# Mutations at a nanobody interface with a lactose transporter EIIB domain

The target is the type-3 EIIB domain of the lactose-specific EIICB component of the phosphotransferase system (PTS) of *Staphylococcus epidermidis*. The binding site spans its C-terminal helix and a neighbouring loop, where hydrophobic side chains lie among glutamates and a lysine.

Target sequence: QTNVLVLCAGGGTSGLLANALNKAAEEYEVPVKAAAGGYGAHMDIMKDYQLIILAPQVASNFEDIKQDTDRLGIKLAKTEGAQYIKLTRDGEAALEFVKQQFNN

Starting nanobody (VHH) sequence: EVQLVESGGGLVQPGGSLRLSCAASGFNLSLSLMSWVRQAPGKGLEWVATIGFLDSDTDYVDSVKGRFTISRDNAKKSLYLQMNSLRAEDTAVYYCAKLRYTTGEIESRGQGTLVTVSS

Computed backbone of the complex, before any changes:
């Protein structure tokens, strides 16, 4: 199973993508499970995930968190506003986005 | 409609190589649990190889480990089985199969392609 953590600034926007991923995973029966969290609080739980996705509001923190994710072997991606909206509305595209982070 | 069409089978000498192809349509190959299974003459189906959600998530039956490689090219909508160091016991009809993630059961398979390994 591939565990994905979506991080936002605390306003709940990470829940949109996490919900879209979980709904698509159930529909397509793909072994992906997504959770939402706030940036900062992730330090306690990030080891439980294979991929962290930064929502647009926290994408500027990419370089700061990358040191920790590289050390722990966790994949890291950031998103931009229009891209994020598309992913929240198209579950197949969201699953493809997740997979692409492991093909680098 | 899910369609799977295998090709690339043929007659080959022991120690030889073949590459099987499977053209996939009607579903998203990239997101699917895919497998090669084979049926030797007079035998039941045997699982050979599986590729999961992540392309690196591959597994093989012990008798083919190190000799066979499953892969896919999502842009070409194709699944592959590279078969090296072939042996007589690899003689079988090989099927490309789409499996259900939750059960591992075959949802769809093609008509198969015959591989004969003989001197």
């Amino acid at each position: 199973q591939t565990n994905v953590l979506v991080l936002c600034a605390g306003g709940g926007t990470s829940g949109l993508l996490a919900n879209a991923l979980n709904k698509a995973a159930e529909e397509y029966e793909v072994p992906v499970k997504a959770a939402a969290g706030g940036y900062g609080a992730h330090m306690d739980i990030m080891k439980d995930y294979q991929l962290i996705i930064l929502a647009p509001q926290v994408a500027s923190n990419f370089e700061d968190i990358k040191q920790d994710t590289d050390r722990l072997g966790i994949k890291l991606a950031k998103t931009e506003g229009a891209q994020y909206i598309k992913l929240t509305r198209d579950g197949e595209a969201a699953l493809e986005f997740v997979k692409q982070q492991f093909n680098n | 409609e899910v369609q799977l069409v295998e090709s690339g089978g043929g007659l080959v000498q022991p120690g030889g190589s073949l590459r099987l192809s499977c053209a996939a349509s009607g579903f998203n190959l990239s997101l699917s649990l895919m497998s090669w299974v084979r049926q030797a003459p007079g035998k039941g189906l045997e699982w050979v190889a599986t590729i999961g959600f992540l392309d690196s998530d591959t597994d093989y039956v012990d008798s083919v480990k190190g000799r066979f490689t499953i892969s896919r090219d999502n842009a070409k909508k194709s699944l592959y089985l590279q078969m090296n160091s072939l042996r007589a016991e690899d003689t079988a009809v090989y099927y490309c199969a789409k499996l259900r993630y939750t059960t591992g059961e075959i949802e769809s398979r093609g008509q198969g392609t015959l591989v004969t390994v003989s001197s």

All structures and binding effects described here are computed, not measured. Numbering is sequential along each chain, and residues belong to the nanobody unless marked as the target's. Each trial is compared with the working design, the best one up to that point.

## CDR1 and the acidic helix face

Trial 1, N28S with L99T, ranks about level with the starting design and is not kept. In CDR1, N28 hydrogen-bonds to target E92 and E96, whereas the shorter serine only grazes the latter. Position 99 in CDR3 makes no lasting contact in either form. The asparagine's hydrogen bonds therefore appear dispensable.

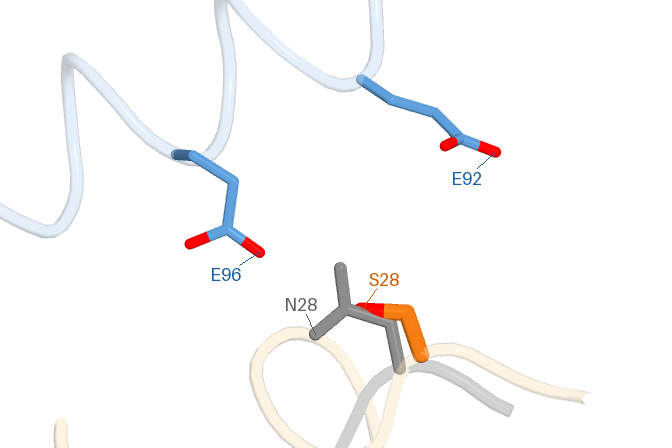
N28S beside target E92 and E96, with the old side chain gray, the new one orange and target residues blue. Throughout, dashed lines are the polar contacts of just the one model drawn; some don't hold up in repeat predictions, and the text doesn't count them.

In trial 2, N28K and S30H make computed binding go down. The original pair hydrogen-bonds along the helix, with S30 reaching target E96 and K99, but the variant cannot be placed reliably. Lysine might seem suited to the nearby glutamates, yet any attraction apparently fails to offset the disturbance of this polar network.

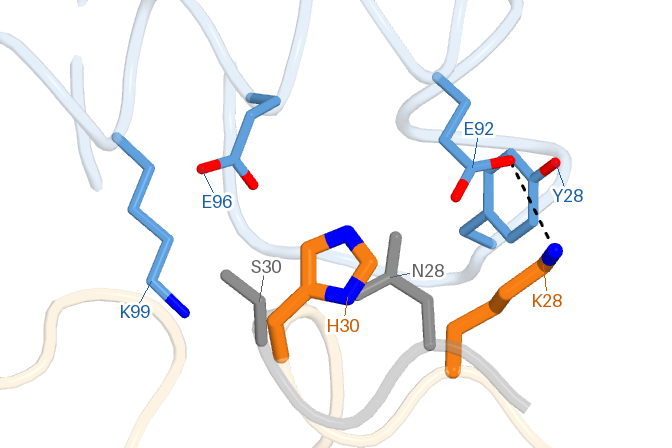
S30H and N28K with target Y28, E92, E96 and K99.

## CDR2, CDR3 and the target loop

Trial 3 combines F53M, D55Y and R100V, and ranks far lower. In CDR2, F53 rests against target V30, P31, V32 and K99, and D55 forms a salt bridge with that lysine. R100 in CDR3 only brushes target E29. The variant has no dependable binding geometry, plausibly because it gives up both a rigid ring at 53 and a charge pair.

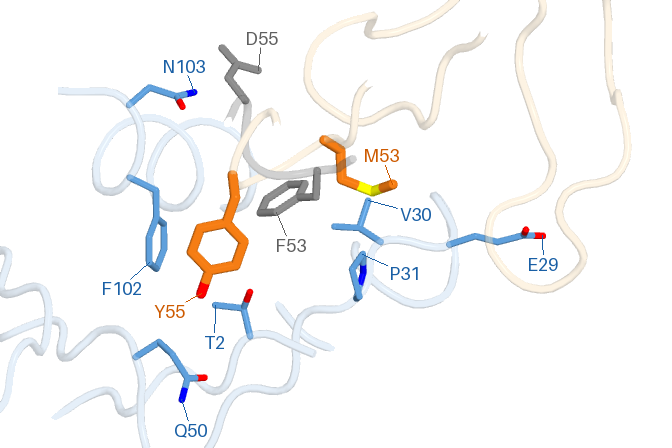
F53M and D55Y amid target residues including V30, P31, F102 and N103.

With L33T, L99T and R100H in trial 4, the modelled interaction gets stronger, and all three mutations enter the working design. Unlike the arginine, H100 lies against target E29 and hydrogen-bonds to it. Positions 33 and 99 have no persistent contact before or after. The histidine offers the visible explanation, although its effect is not separated from that of the threonines.

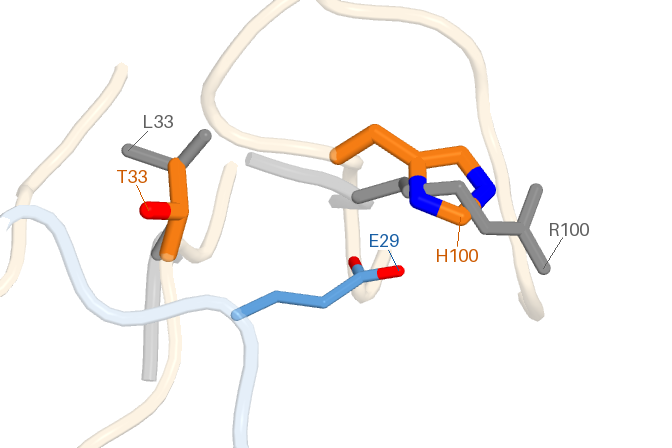
R100H and L33T shown with target E29.

## The edges of CDR1 and CDR3

Trial 5, N28S with T102K, scores above the working design and replaces it. The contacts do not explain the gain. S28 trades the hydrogen bonds to target E92 and E96 for glancing contact, position 102 has no steady partner either way, and H100 loses its hydrogen bond to target E29.

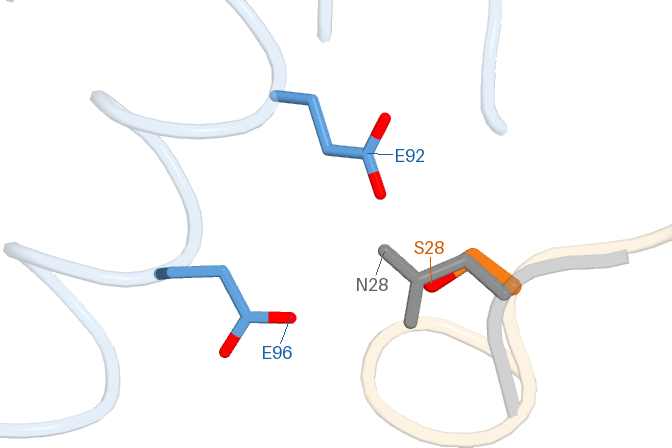
N28S next to target E92 and E96.

## The hydrophobic patch and its neighbours

In trial 6, F53G and L54K are predicted to diminish binding sharply. F53, which by now also reaches target V98, covers a largely nonpolar surface, while L54 leans on target F102. Glycine removes the ring, and lysine brings a charge to a hydrophobic contact. Either could explain why no reliable pose emerges.

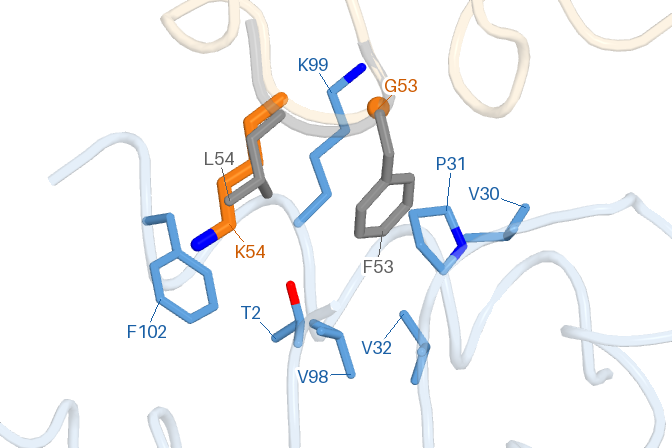
F53G and L54K laid onto the earlier design's pose, near target V30, P31, V32, V98, K99 and F102.

Trial 7 pairs L31V with D55K and scores far below the working design. L31 in CDR1 nestles against target Y28, L95 and E96, and the shorter valine may not reach them. D55K turns the partner of target K99 into a like charge. The variant's placement is uncertain, so both explanations are inferences.

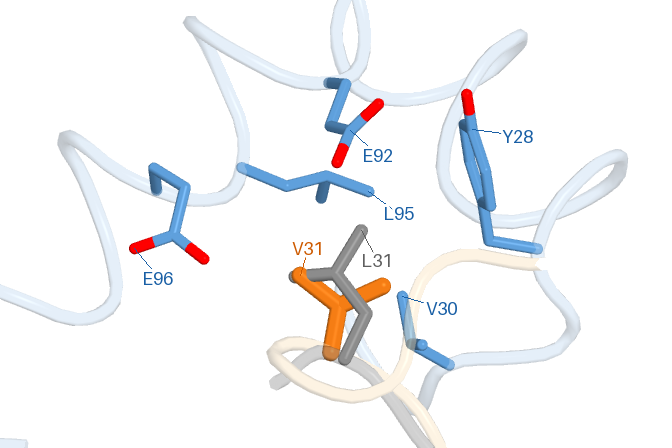
L31V among target Y28, V30, E92, L95 and E96.

Computed binding also goes down steeply in trial 8, with L31Q and L54K. Both leucines normally cover nonpolar groups, including target L95 and F102. Their replacements are polar and costly to remove from water, which may be why the nanobody finds no convincing position.

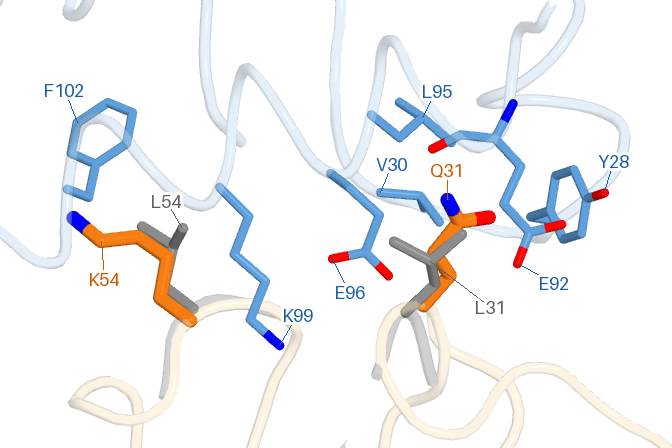
L31Q and L54K superimposed on the earlier design's pose, with target Y28, L95, E96, K99 and F102.

Trial 9, L31E with F53Q, ranks much lower. The bound arrangement is no longer well defined. Judging from the working design, glutamate would put a negative charge beside target E96, and glutamine would offer an amide to the valines and proline that surround the phenyl ring.

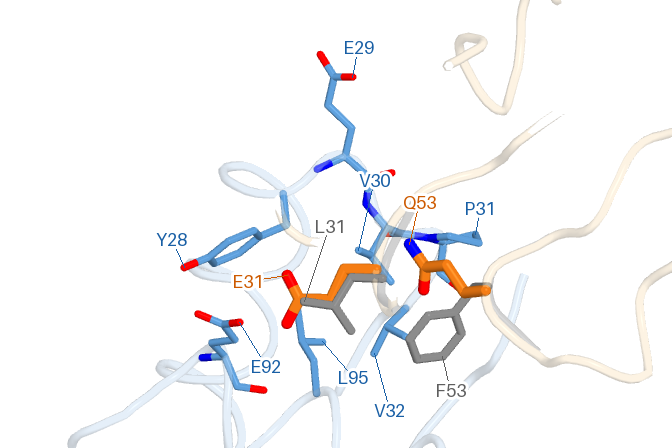
F53Q and L31E overlaid on the earlier design's pose, with target Y28, V30, P31, V32 and L95.

L31Y, D55Y and Y101R, in trial 10, make the modelled interaction far weaker. Tyrosine may be too bulky at 31, and at 55 it cannot form the salt bridge. Y101R removes the CDR3 ring that lies along target E29, V30 and P31. No trustworthy pose results, and the three effects cannot be separated.

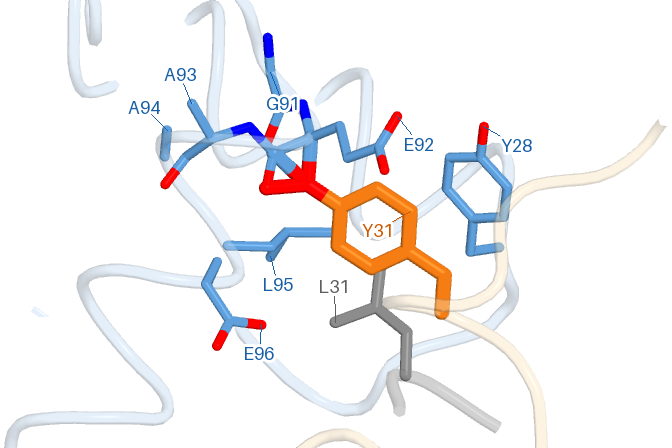
L31Y beside target Y28 and the stretch from G91 to E96.

Trial 11 introduces L31T, F53R and Y101A, and computed binding goes down by a wide margin. Side chains that covered the target's helix and loop become polar, charged and very small, respectively. The loss of so much nonpolar surface probably accounts for the variant's unsettled placement.

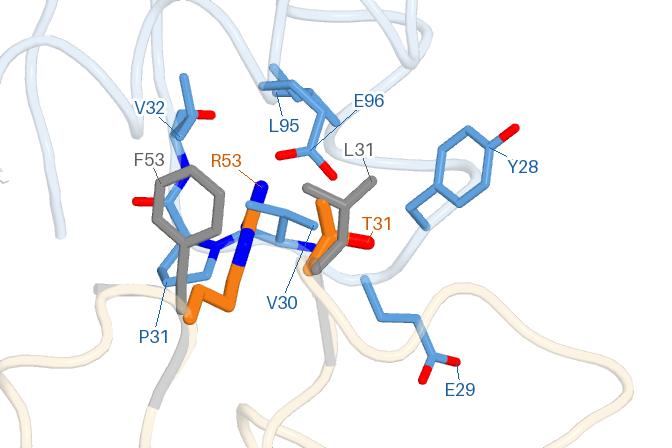
F53R and L31T laid onto the earlier design's pose, near target Y28, V30, P31, V32 and L95.

Trial 12, S28R with L31V, ranks far below the working design. S28 has only light contact with target E92 and E96 to lose, yet the variant lacks a credible pose. L31V is shared with trial 7, suggesting that hydrophobicity without enough reach is insufficient at 31. Valine is never tested alone, however, and the large arginine may also interfere.

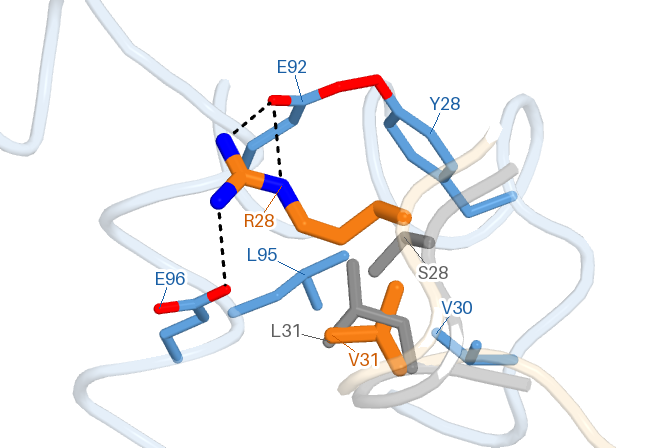
L31V and S28R with target Y28, V30, E92, L95 and E96.

In trial 13, S28K and F53I are predicted to diminish binding greatly. The new contacts cannot be assigned with confidence. Isoleucine is nonpolar, but its branched shape may not span the target's loop and helix as the flat ring does. Lysine at 28, also present in trial 2, could share the responsibility.

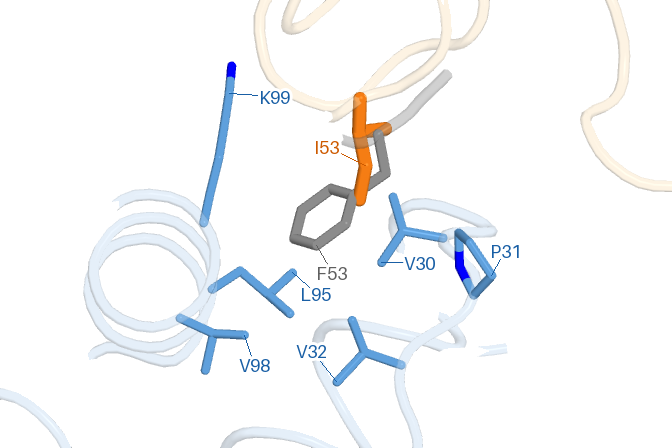
F53I surrounded by target V30, P31, V32, L95, V98 and K99.

## The charged rim and adjoining positions

Trial 14, D55E with Y101F, leaves computed binding essentially unchanged, so the working design is still that of trial 5. E55 keeps the salt bridge to target K99 and also lies against that residue. F101 retains the contacts with target E29, V30 and P31. The acid's length and the tyrosine hydroxyl both seem to matter little.

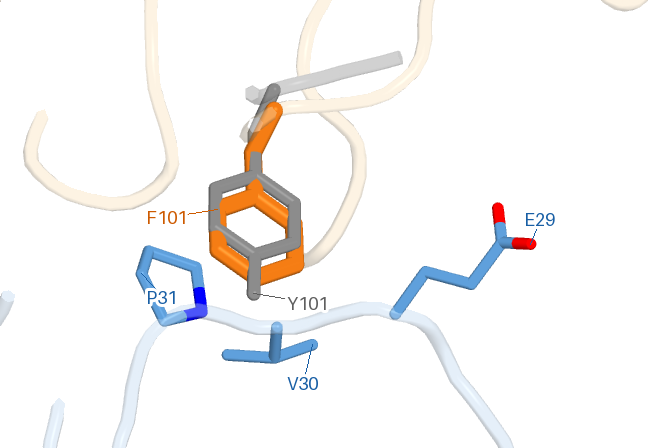
Y101F against target E29, V30 and P31.

L29F and E107R, in trial 15, are predicted to boost binding, and both are carried forward. In CDR3, E107 sits near the like-charged target E29, and arginine converts that repulsion into a salt bridge. Position 29 has no stable target contact in either form, but its neighbours adjust: S28 now meets target Y28 and hydrogen-bonds to target E92, while S30 loses a hydrogen bond to target K99 but keeps the backbone one. The charge reversal is the most direct explanation, though F29 may contribute by reshaping CDR1.

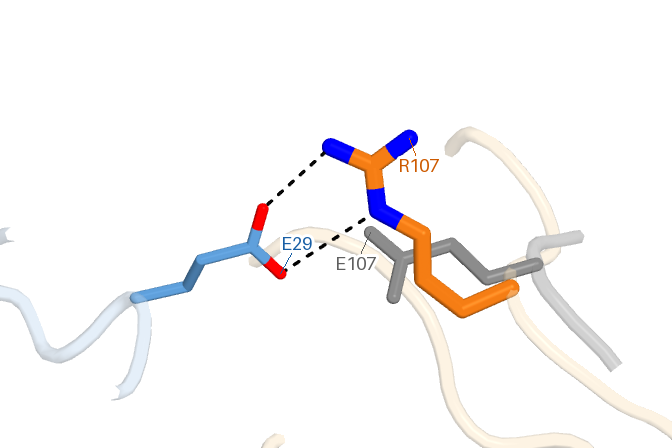
E107R beside target E29.

Trial 16 combines S30Y, Y101F and R107K, scores about the same as the working design, and is not adopted. Y30 gives up the hydrogen bond to target E96, rests on target E96 and K99, and gains a hydrogen bond to target N103. Its backbone bond persists. F101 preserves the loop contacts and K107 the salt bridge, so the exchange appears roughly even.

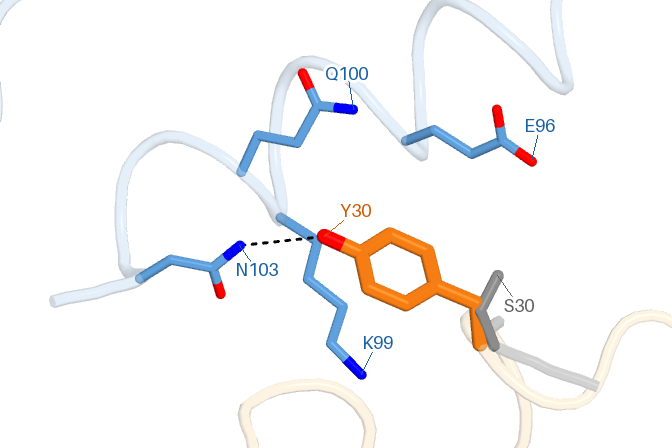
S30Y with target E96, K99, Q100 and N103.

In trial 17, L31I and H100Y give a similar rank, and the working design stands. I31 keeps the contacts with target Y28, L95 and E96 and adds target V30, while Y100 lies against target E29 as histidine does. Isoleucine matches leucine in both size and hydrophobicity, which may set it apart from the other replacements at 31.

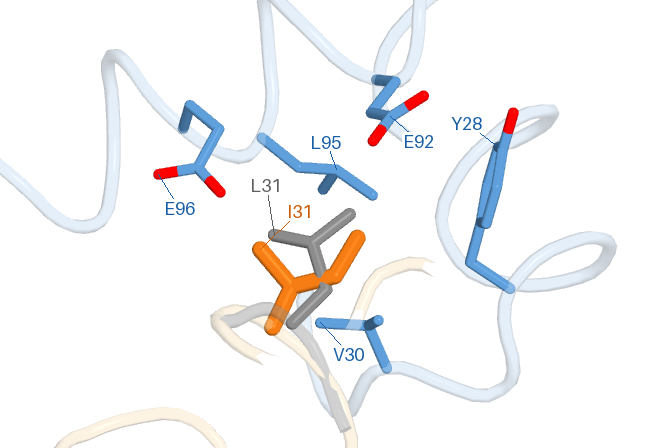
L31I among target Y28, V30, E92, L95 and E96.

## The whole interface

The best design overall comes from trial 15. It carries N28S, L29F, L33T, L99T, R100H, T102K and E107R, ranks far higher than the start, and has a confidently predicted interface.

Final sequence: EVQLVESGGGLVQPGGSLRLSCAASGFSFSLSTMSWVRQAPGKGLEWVATIGFLDSDTDYVDSVKGRFTISRDNAKKSLYLQMNSLRAEDTAVYYCAKTHYKTGEIRSRGQGTLVTVSS

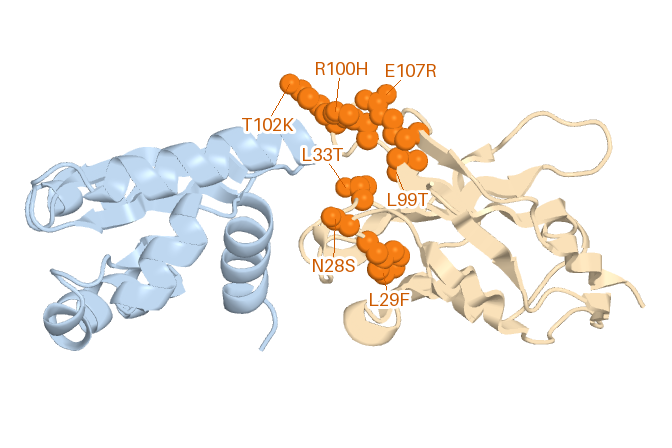
The final complex, with the target pale blue, the nanobody pale orange and side chains that differ from the start as orange spheres.

The predictions favor a hydrophobic centre: leucine or isoleucine at 31 against target Y28 and L95, phenylalanine at 53 between the target's loop and helix, and leucine at 54 on target F102. Beside it, tyrosine or phenylalanine at 101 covers the loop.

At the rim they favor complementary charges, with aspartate or glutamate at 55 for target K99 and arginine or lysine at 107 for target E29. Position 100 accepts histidine or tyrosine, position 30 serine or tyrosine, and position 28 a small polar residue.

The predictions disfavor variants with smaller, polar or much bulkier residues at 31, no ring at 53 or 101, lysine at 54, no acid at 55, or a long basic side chain at 28. Because every trial combines mutations, these preferences are inferred from patterns across variants.